The target is a PqqD family protein from Thermoproteota.

Target sequence: MSEECRKYVIRVGDKEIFLGPDVMRVLHEYLHRPMSLEELARRLGLETWEEAYEVVKKVPAWALWTPLTMWILRLKKEGCISESEAAEA

The binder is a 94-residue minibinder with this starting sequence: NSNLTEPEQKLLEAMLTLAAFKAMLVDIKRVLRRTIRMYKRTVRAAKKAKGKKEKRLVSEAMNLAYKIDILKDPKADFKGNIKAEIADDAYHAQ

In silico complex, binder last:
């Protein structure tokens, strides 16, 4: 992963979370549909609801509310995901 | 697309980014209003409930309160980011 792409990595405890298509899809579901922070933690591979809350607070609002299709294109254009990863998302 | 010069392509991206941010602000306000309604309904229901149902509804209300907190301050990030994106793309479009 290039240094430019490190801005799309969120640190929570001793974990790093890359804001790729799968993670952002789950965050969009959390924002738009009923989902508890406990369920969000499970979906993100986190141990606690506090960690999930911290992730959502650390993701910039502009990224969090970018439509998923546009987010995937941004990551692909910046070289942060491959064309095959973008196509599968 | 590929027919545009790089400055023209940067300007188009900035305009699309601005339009997307404006749409996001409308979407955020809609989601926030809905979430506040759900919170109020959940709190009212929790006041009438007892036992396990009351505990579940209190937990749901707390989850909704945390989501309301997340939703309340997106504008500062958008405002700063929009200004930076427009200025950068306008400079490179010259």
């Amino acid at each position: 992963m290039s240094e430019e792409c490190r801005k799309y990595v969120i640190r929570v405890g001793d974990k790093e979370i890359f804001l790729g298509p799968d993670v952002m899809r789950v965050l969009h579901e959390y924002l738009h549909r009923p989902m508890s922070l406990e369920e969000l933690a499970r979906r993100l591979g986190l141990e606690t609801w506090e960690e999930a809350y911290e992730v959502v607070k650390k993701v910039p609002a502009w990224a969090l509310w970018t439509p998923l299709t546009m987010w995937i294109l941004r990551l692909k254009k910046e070289g942060c995901i491959s064309e095959s990863e973008a196509a599968e998302a | 697309n590929s027919n545009l010069t790089e400055p023209e392509q940067k300007l188009l991206e900035a305009m699309l980014t601005l339009a997307a941010f404006k749409a996001m602000l409308v979407d955020i306000k809609r989601v926030l209003r809905r979430t506040i309604r759900m919170y109020k309904r959940t709190v009212r229901a929790a006041k009438k409930a007892k036992g396990k149902k009351e505990k579940r509804l209190v937990s749901e209300a707390m989850n909704l309160a945390y989501k309301i907190d997340i939703l309340k301050d997106p504008k500062a990030d958008f405002k700063g980011n929009i200004k930076a994106e427009i200025a950068d793309d306008a400079y490179h479009a010259q």

The site spans target helices and loops from Y30 to E38 and from W49 to T66. It offers aromatic side chains (Y30, W49, Y53, W62, W65) and a charged K57 to two binder helices. All structures and outcomes here are computed rather than measured, with each edit's effect inferred from how a model rates the predicted interface.

## Design 1: E85A

E85A, in helix 2, is predicted to be neutral, so the starting design remains the incumbent. The glutamate only grazes target R74 and alanine has no lasting partner, so there appears to be little to lose.

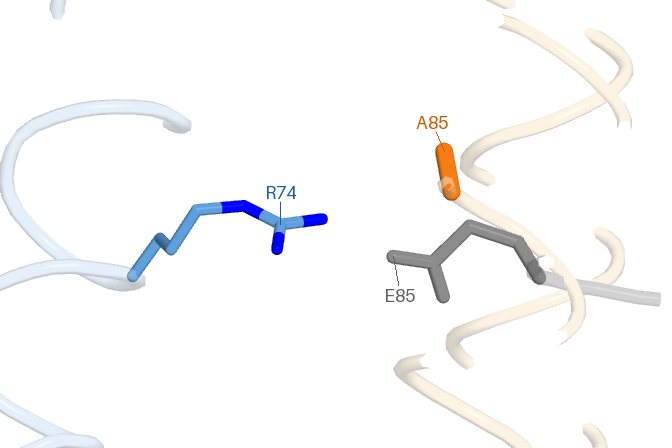
E85A near target R74, with the old binder overlaid on the new pose, the old side chain gray, the new one orange and target residues blue. The close-ups each come from a single predicted structure, whose polar contacts are dashed; only those that persist from model to model count as bonds in the text.

## Design 2: D69F

With D69F in helix 2, predicted affinity falls sharply, and the edit is dropped. The aspartate hydrogen-bonds to target Y53 and forms a salt bridge with K57. Phenylalanine can do neither, and its rigid ring may fit poorly, though the variant's pose is too uncertain to tell.

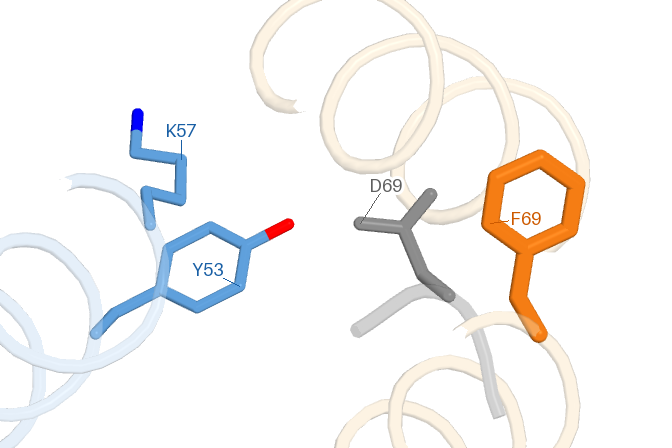
D69F beside target Y53 and K57.

## Design 3: M24V

M24V, in helix 1, leaves computed binding about level and is not kept. Methionine lies against target W65 and T66, while the shorter valine reaches only W65. The T66 contact seems dispensable.

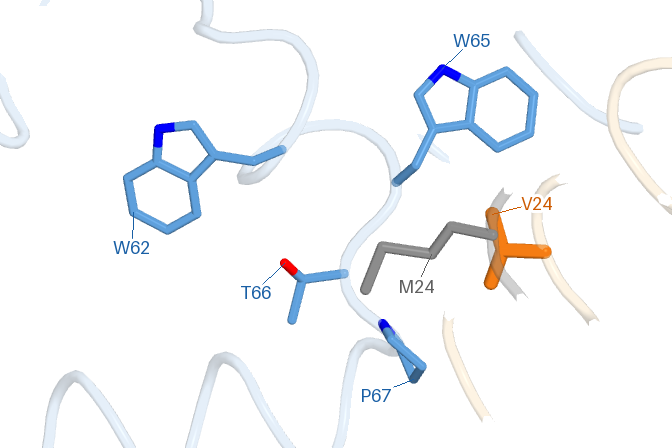
M24V with target W62, W65, T66 and P67.

## Design 4: D69L

The calculation disfavors D69L, so aspartate stays. Leucine is similarly shaped but cannot make the polar bonds to target Y53 and K57. A branched hydrocarbon may suit these neighbors poorly, although no reliable pose confirms this.

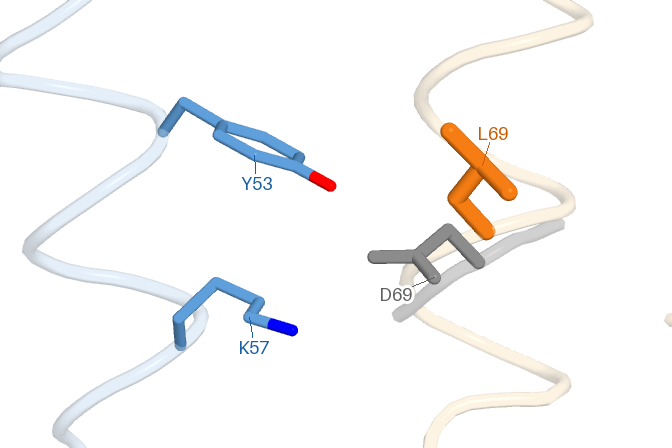
D69L beside target Y53 and K57.

## Design 5: D77Q and F78M

With D77Q and F78M in helix 2, predicted affinity rises sharply, and this design becomes the incumbent. Where aspartate only brushed target A61, the longer, uncharged glutamine rests against it and hydrogen-bonds to its backbone. Methionine keeps phenylalanine's contact with target A61 but gives up W62 and W65.

Elsewhere, binder L4 gains contact with target K76 and K77, and binder E8 with target L73. The new backbone bond is a plausible contributor, but neither edit can be credited alone.

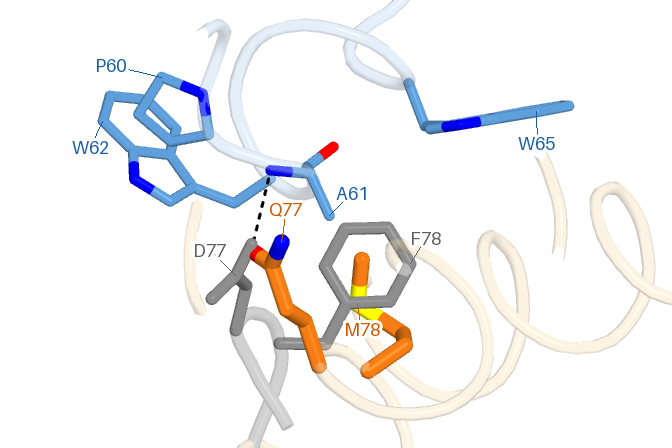
D77Q and F78M with target P60, A61, W62 and W65.

## Design 6: D73Q

D73Q, in helix 2, makes little difference to predicted affinity and is set aside. A salt bridge to target K57 gives way to packing and a backbone hydrogen bond with the same residue, perhaps an even trade. Binder N3 also gains target E83, while binder L11 loses target L73.

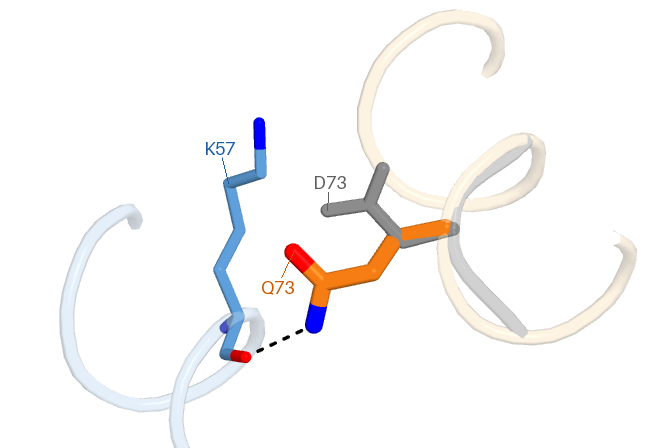
D73Q next to target K57.

## Design 7: R34N and D73E

Together, R34N in helix 1 and D73E are predicted to be neutral, and neither is kept. Asparagine loses arginine's hydrogen bond to the target H32 backbone, and glutamate does not sustain the salt bridge to target K57. Binder K67 also loses its bond to target R33. These links appear not to be essential.

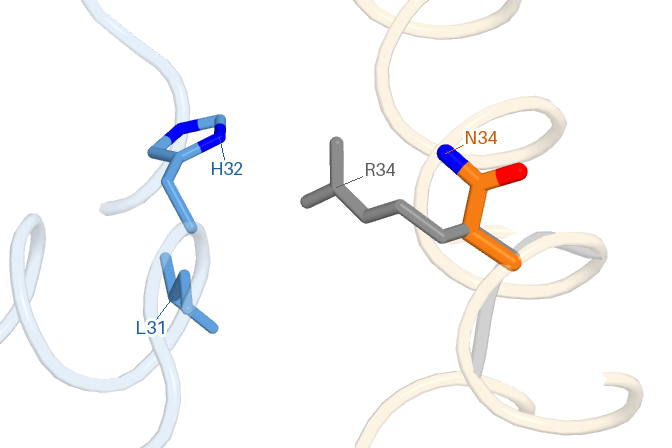
R34N near target L31 and H32.

## Design 8: L16K and K67W

Computed binding goes down steeply with L16K in helix 1 and K67W in helix 2, and both are discarded. In the incumbent, L16 touches target W62, while K67 lies against target Y30 and L31 and hydrogen-bonds to their backbones and that of R33.

The variant cannot be placed reliably. A charge at a hydrophobic contact could be costly, as could a bulky ring where lysine met backbone carbonyls, but the effects are not separated.

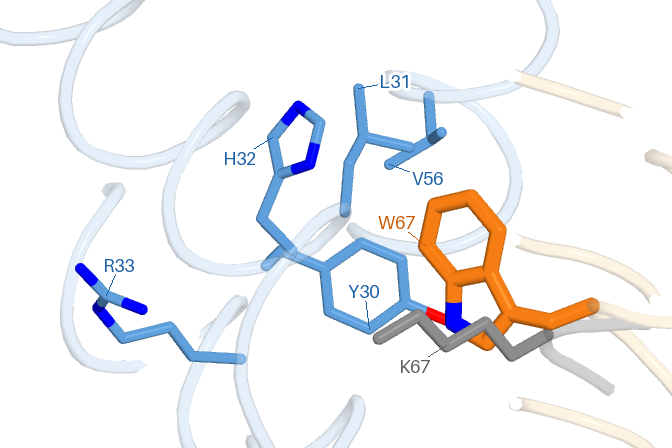
K67W overlaid on the earlier design's pose, with target Y30, L31, H32, R33 and V56.

## Design 9: P74N

P74N, in helix 2, is predicted to be beneficial and joins the incumbent. Proline touches only target A61; asparagine keeps that contact and both packs against and hydrogen-bonds to target W65. Binder I70 gains target K57 and binder M78 gains target W62, while binder D73 loses its salt bridge. The amide probably suits the tryptophan beside it, and removing proline may also relax the helix.

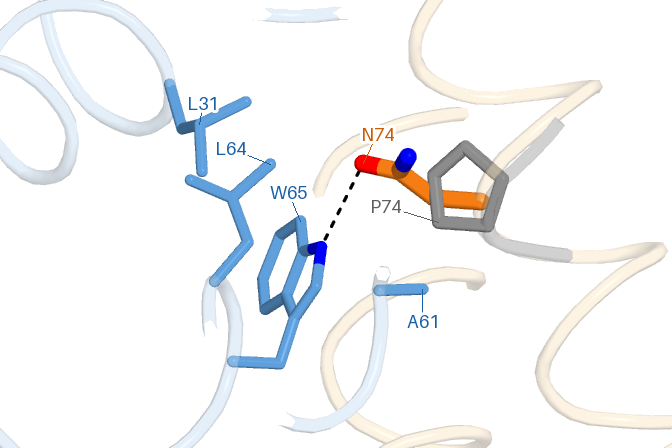
P74N among target L31, A61, L64 and W65.

## Design 10: Y66M

Predicted affinity holds steady with Y66M in helix 2, and tyrosine stays. Both side chains rest on target L37, W49 and Y53, suggesting that this patch accepts hydrophobic cover without needing a ring.

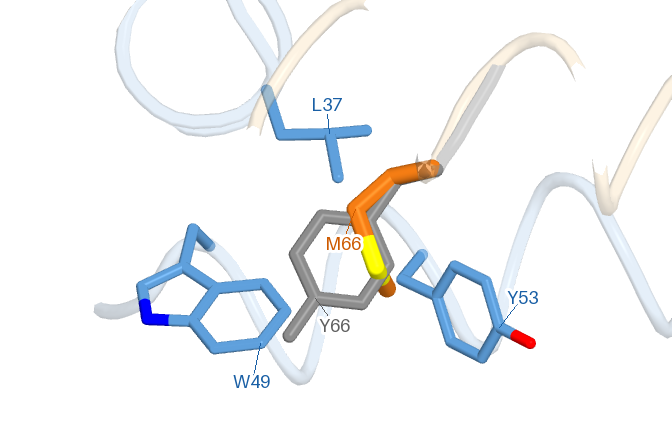
Y66M against target L37, W49 and Y53.

## Design 11: M24Q and Y66V

The calculation is indifferent to M24Q with Y66V, so the incumbent stands. Like methionine in the incumbent, glutamine lies against target W62 and W65, and it adds hydrogen bonds to their backbones and to T66. Valine keeps target L37 and Y53 but falls short of W49.

Binder F21 and D73 pick up contacts as L4 and E8 lose theirs. Gains and losses may cancel, or each may be small.

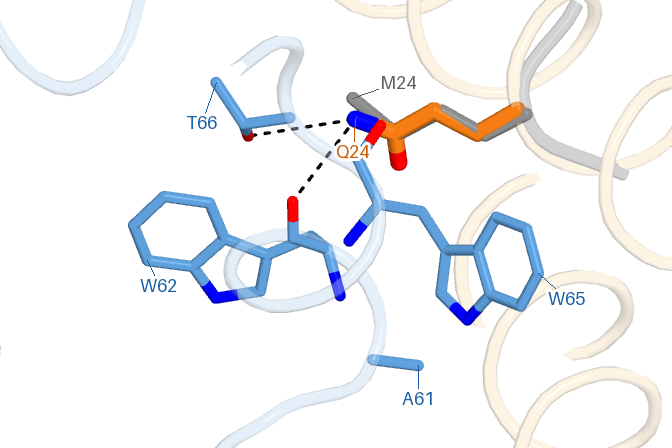
M24Q with target A61, W62, W65 and T66.

## Design 12: E8S and I70Y

The design with E8S in helix 1 and I70Y in helix 2 is predicted to bind worse and is dropped. Serine loses glutamate's contact with target L73. Isoleucine sits among target Y30, Y53, V56 and K57; tyrosine leaves Y53 and K57 for L31 and L64, and hydrogen-bonds to the V56 backbone. Binder L4 and L11 also lose contacts. The larger ring may shift how the binder sits, though E8S could share the blame.

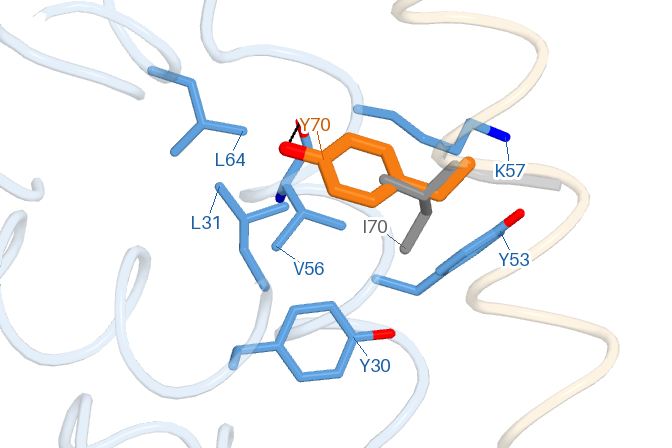
I70Y among target Y30, L31, Y53, V56, K57 and L64.

## Design 13: M15Q

M15Q, in helix 1, is predicted to be neutral and is not adopted. Methionine touches target T66, M70 and R74, whereas glutamine has no stable partner, and binder L4 and E8 also disengage. This stretch of the binder seems to contribute little.

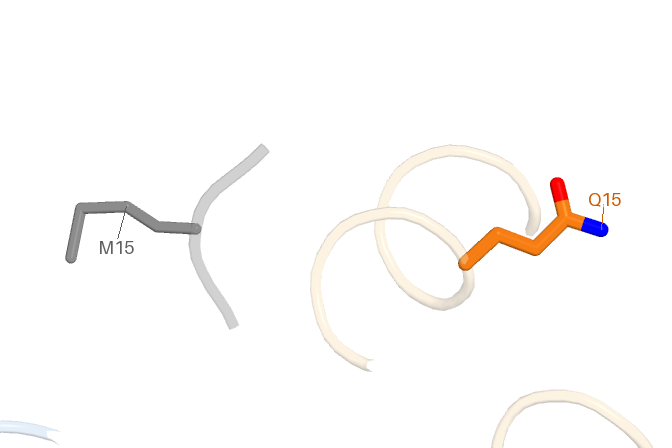
M15Q with the old binder overlaid on the new pose and no target residue close enough to draw.

## Design 14: S2D and D69M

Computed binding is about unchanged by S2D, in the N-terminal loop, with D69M; neither is carried forward. Position 2 loses a glancing contact with target K76 and K77. Methionine gives up both polar bonds of D69 and only skims target Y53.

Unless S2D compensates, losing those bonds cannot fully explain the phenylalanine and leucine results. Flexible, unbranched methionine may simply be easier to accommodate.

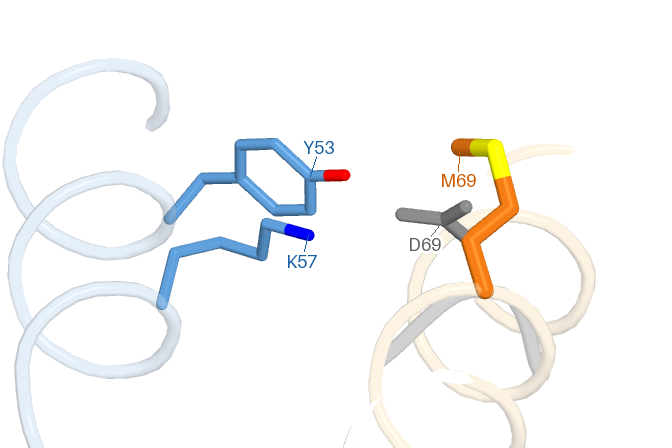
D69M beside target Y53 and K57.

## Design 15: D89V

D89V, late in helix 2, is favored by the calculation and enters the incumbent. Neither residue holds a contact with the target. Binder F21 gains target W62 while binder L4 and E8 lose their partners, but the same shifts accompany the neutral design 11, so the contacts do not explain the gain.

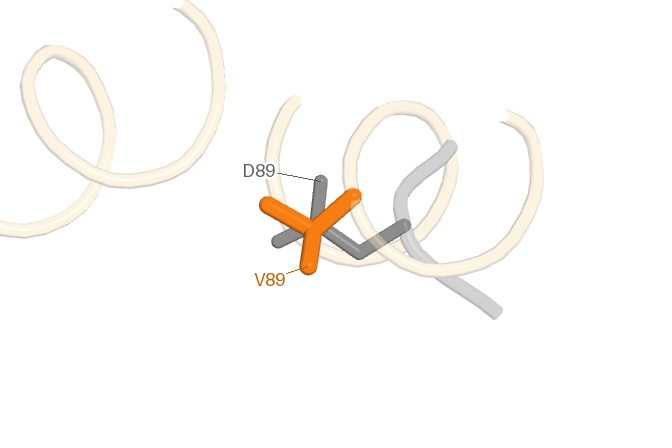
D89V, with no target residue close enough to draw.

## Design 16: A87V

With A87V in helix 2, predicted affinity hardly moves, and alanine stays. Neither side chain engages the target consistently, so the extra bulk probably has nothing to act on.

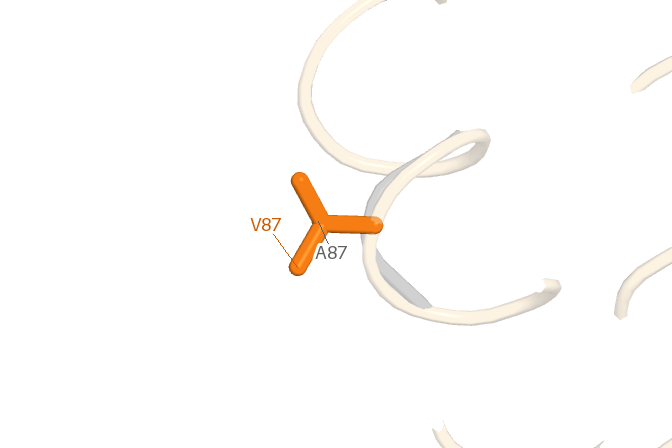
A87V, with no target residue within drawing range.

## Design 17: R34M and K67R

R34M with K67R is predicted to bind about as well as the incumbent, which stays. Methionine loses the bond to the target H32 backbone. Arginine at 67 preserves lysine's packing against target Y30 and its backbone bonds to Y30 and R33, and adds one to M35. Either long, positive donor appears to suit these carbonyls.

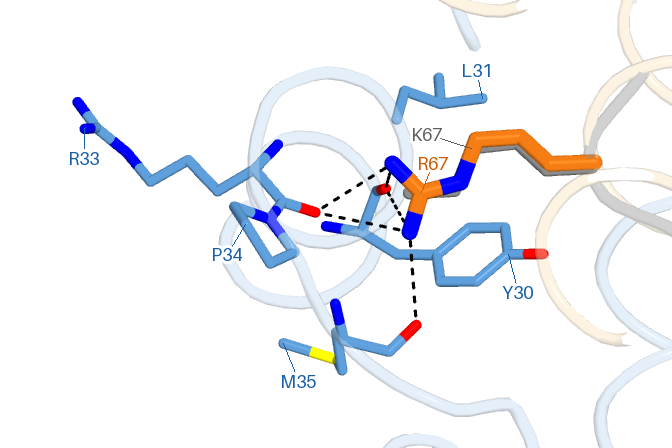
K67R with target Y30, L31, R33, P34 and M35.

## Design 18: M78R

M78R is predicted to be deleterious and is discarded. Methionine covers target A61 and W62, but arginine retains only W62, which in turn loses contact with binder F21 and M24. The charged group may unsettle this hydrophobic cluster.

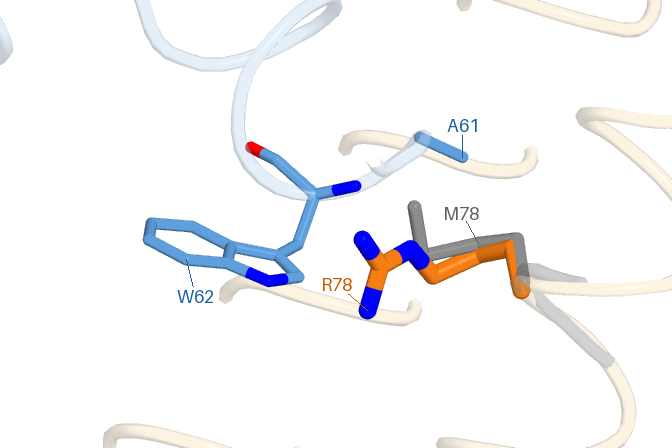
M78R beside target A61 and W62.

## The best design

Design 15 is the best overall. It carries P74N, D77Q, F78M and D89V, has a confidently modelled interface, and is predicted to bind far better than the start.

Its sequence: NSNLTEPEQKLLEAMLTLAAFKAMLVDIKRVLRRTIRMYKRTVRAAKKAKGKKEKRLVSEAMNLAYKIDILKDNKAQMKGNIKAEIADVAYHAQ

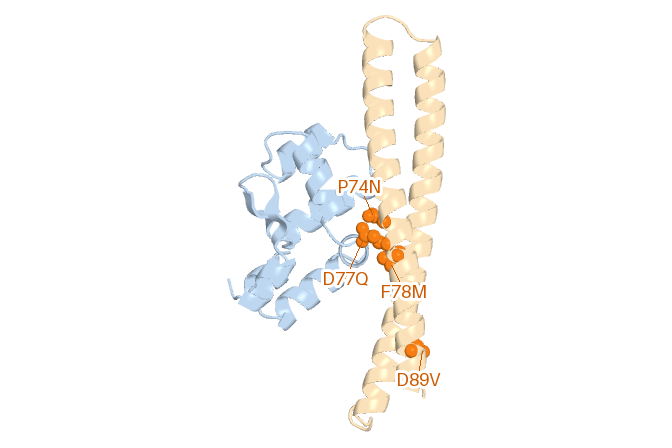
The whole final complex, with the target pale blue, the binder pale orange and side chains that differ from the start as orange spheres.

## What this target wants

The predictions favor a helix 2 that combines packing with hydrogen bonds around target A61, W62 and W65. That means uncharged amides at binder 74 and 77 and a hydrophobic residue at 78, with Q77 and M78 supported as a pair. From helix 1, binder F21, M24, D27, I28 and V31 help cover the two tryptophans. Valine at binder 89 is also favored, for reasons that remain unclear.

Across the rest of the site, the favored pattern is a hydrophobic residue at binder 66 over target L37 and Y53, lysine or arginine at 67 for the target backbone near Y30, and aspartate at 69 for target Y53 and K57. Isoleucine at binder 70 bridges target Y30 and Y53. Binder positions 15, 24, 34, 73, 85 and 87 tolerate the substitutions tried.

The calculation argues against phenylalanine or leucine at binder 69 and arginine at 78. It also disfavors L16K with K67W, and E8S with I70Y, though these are judged only as pairs.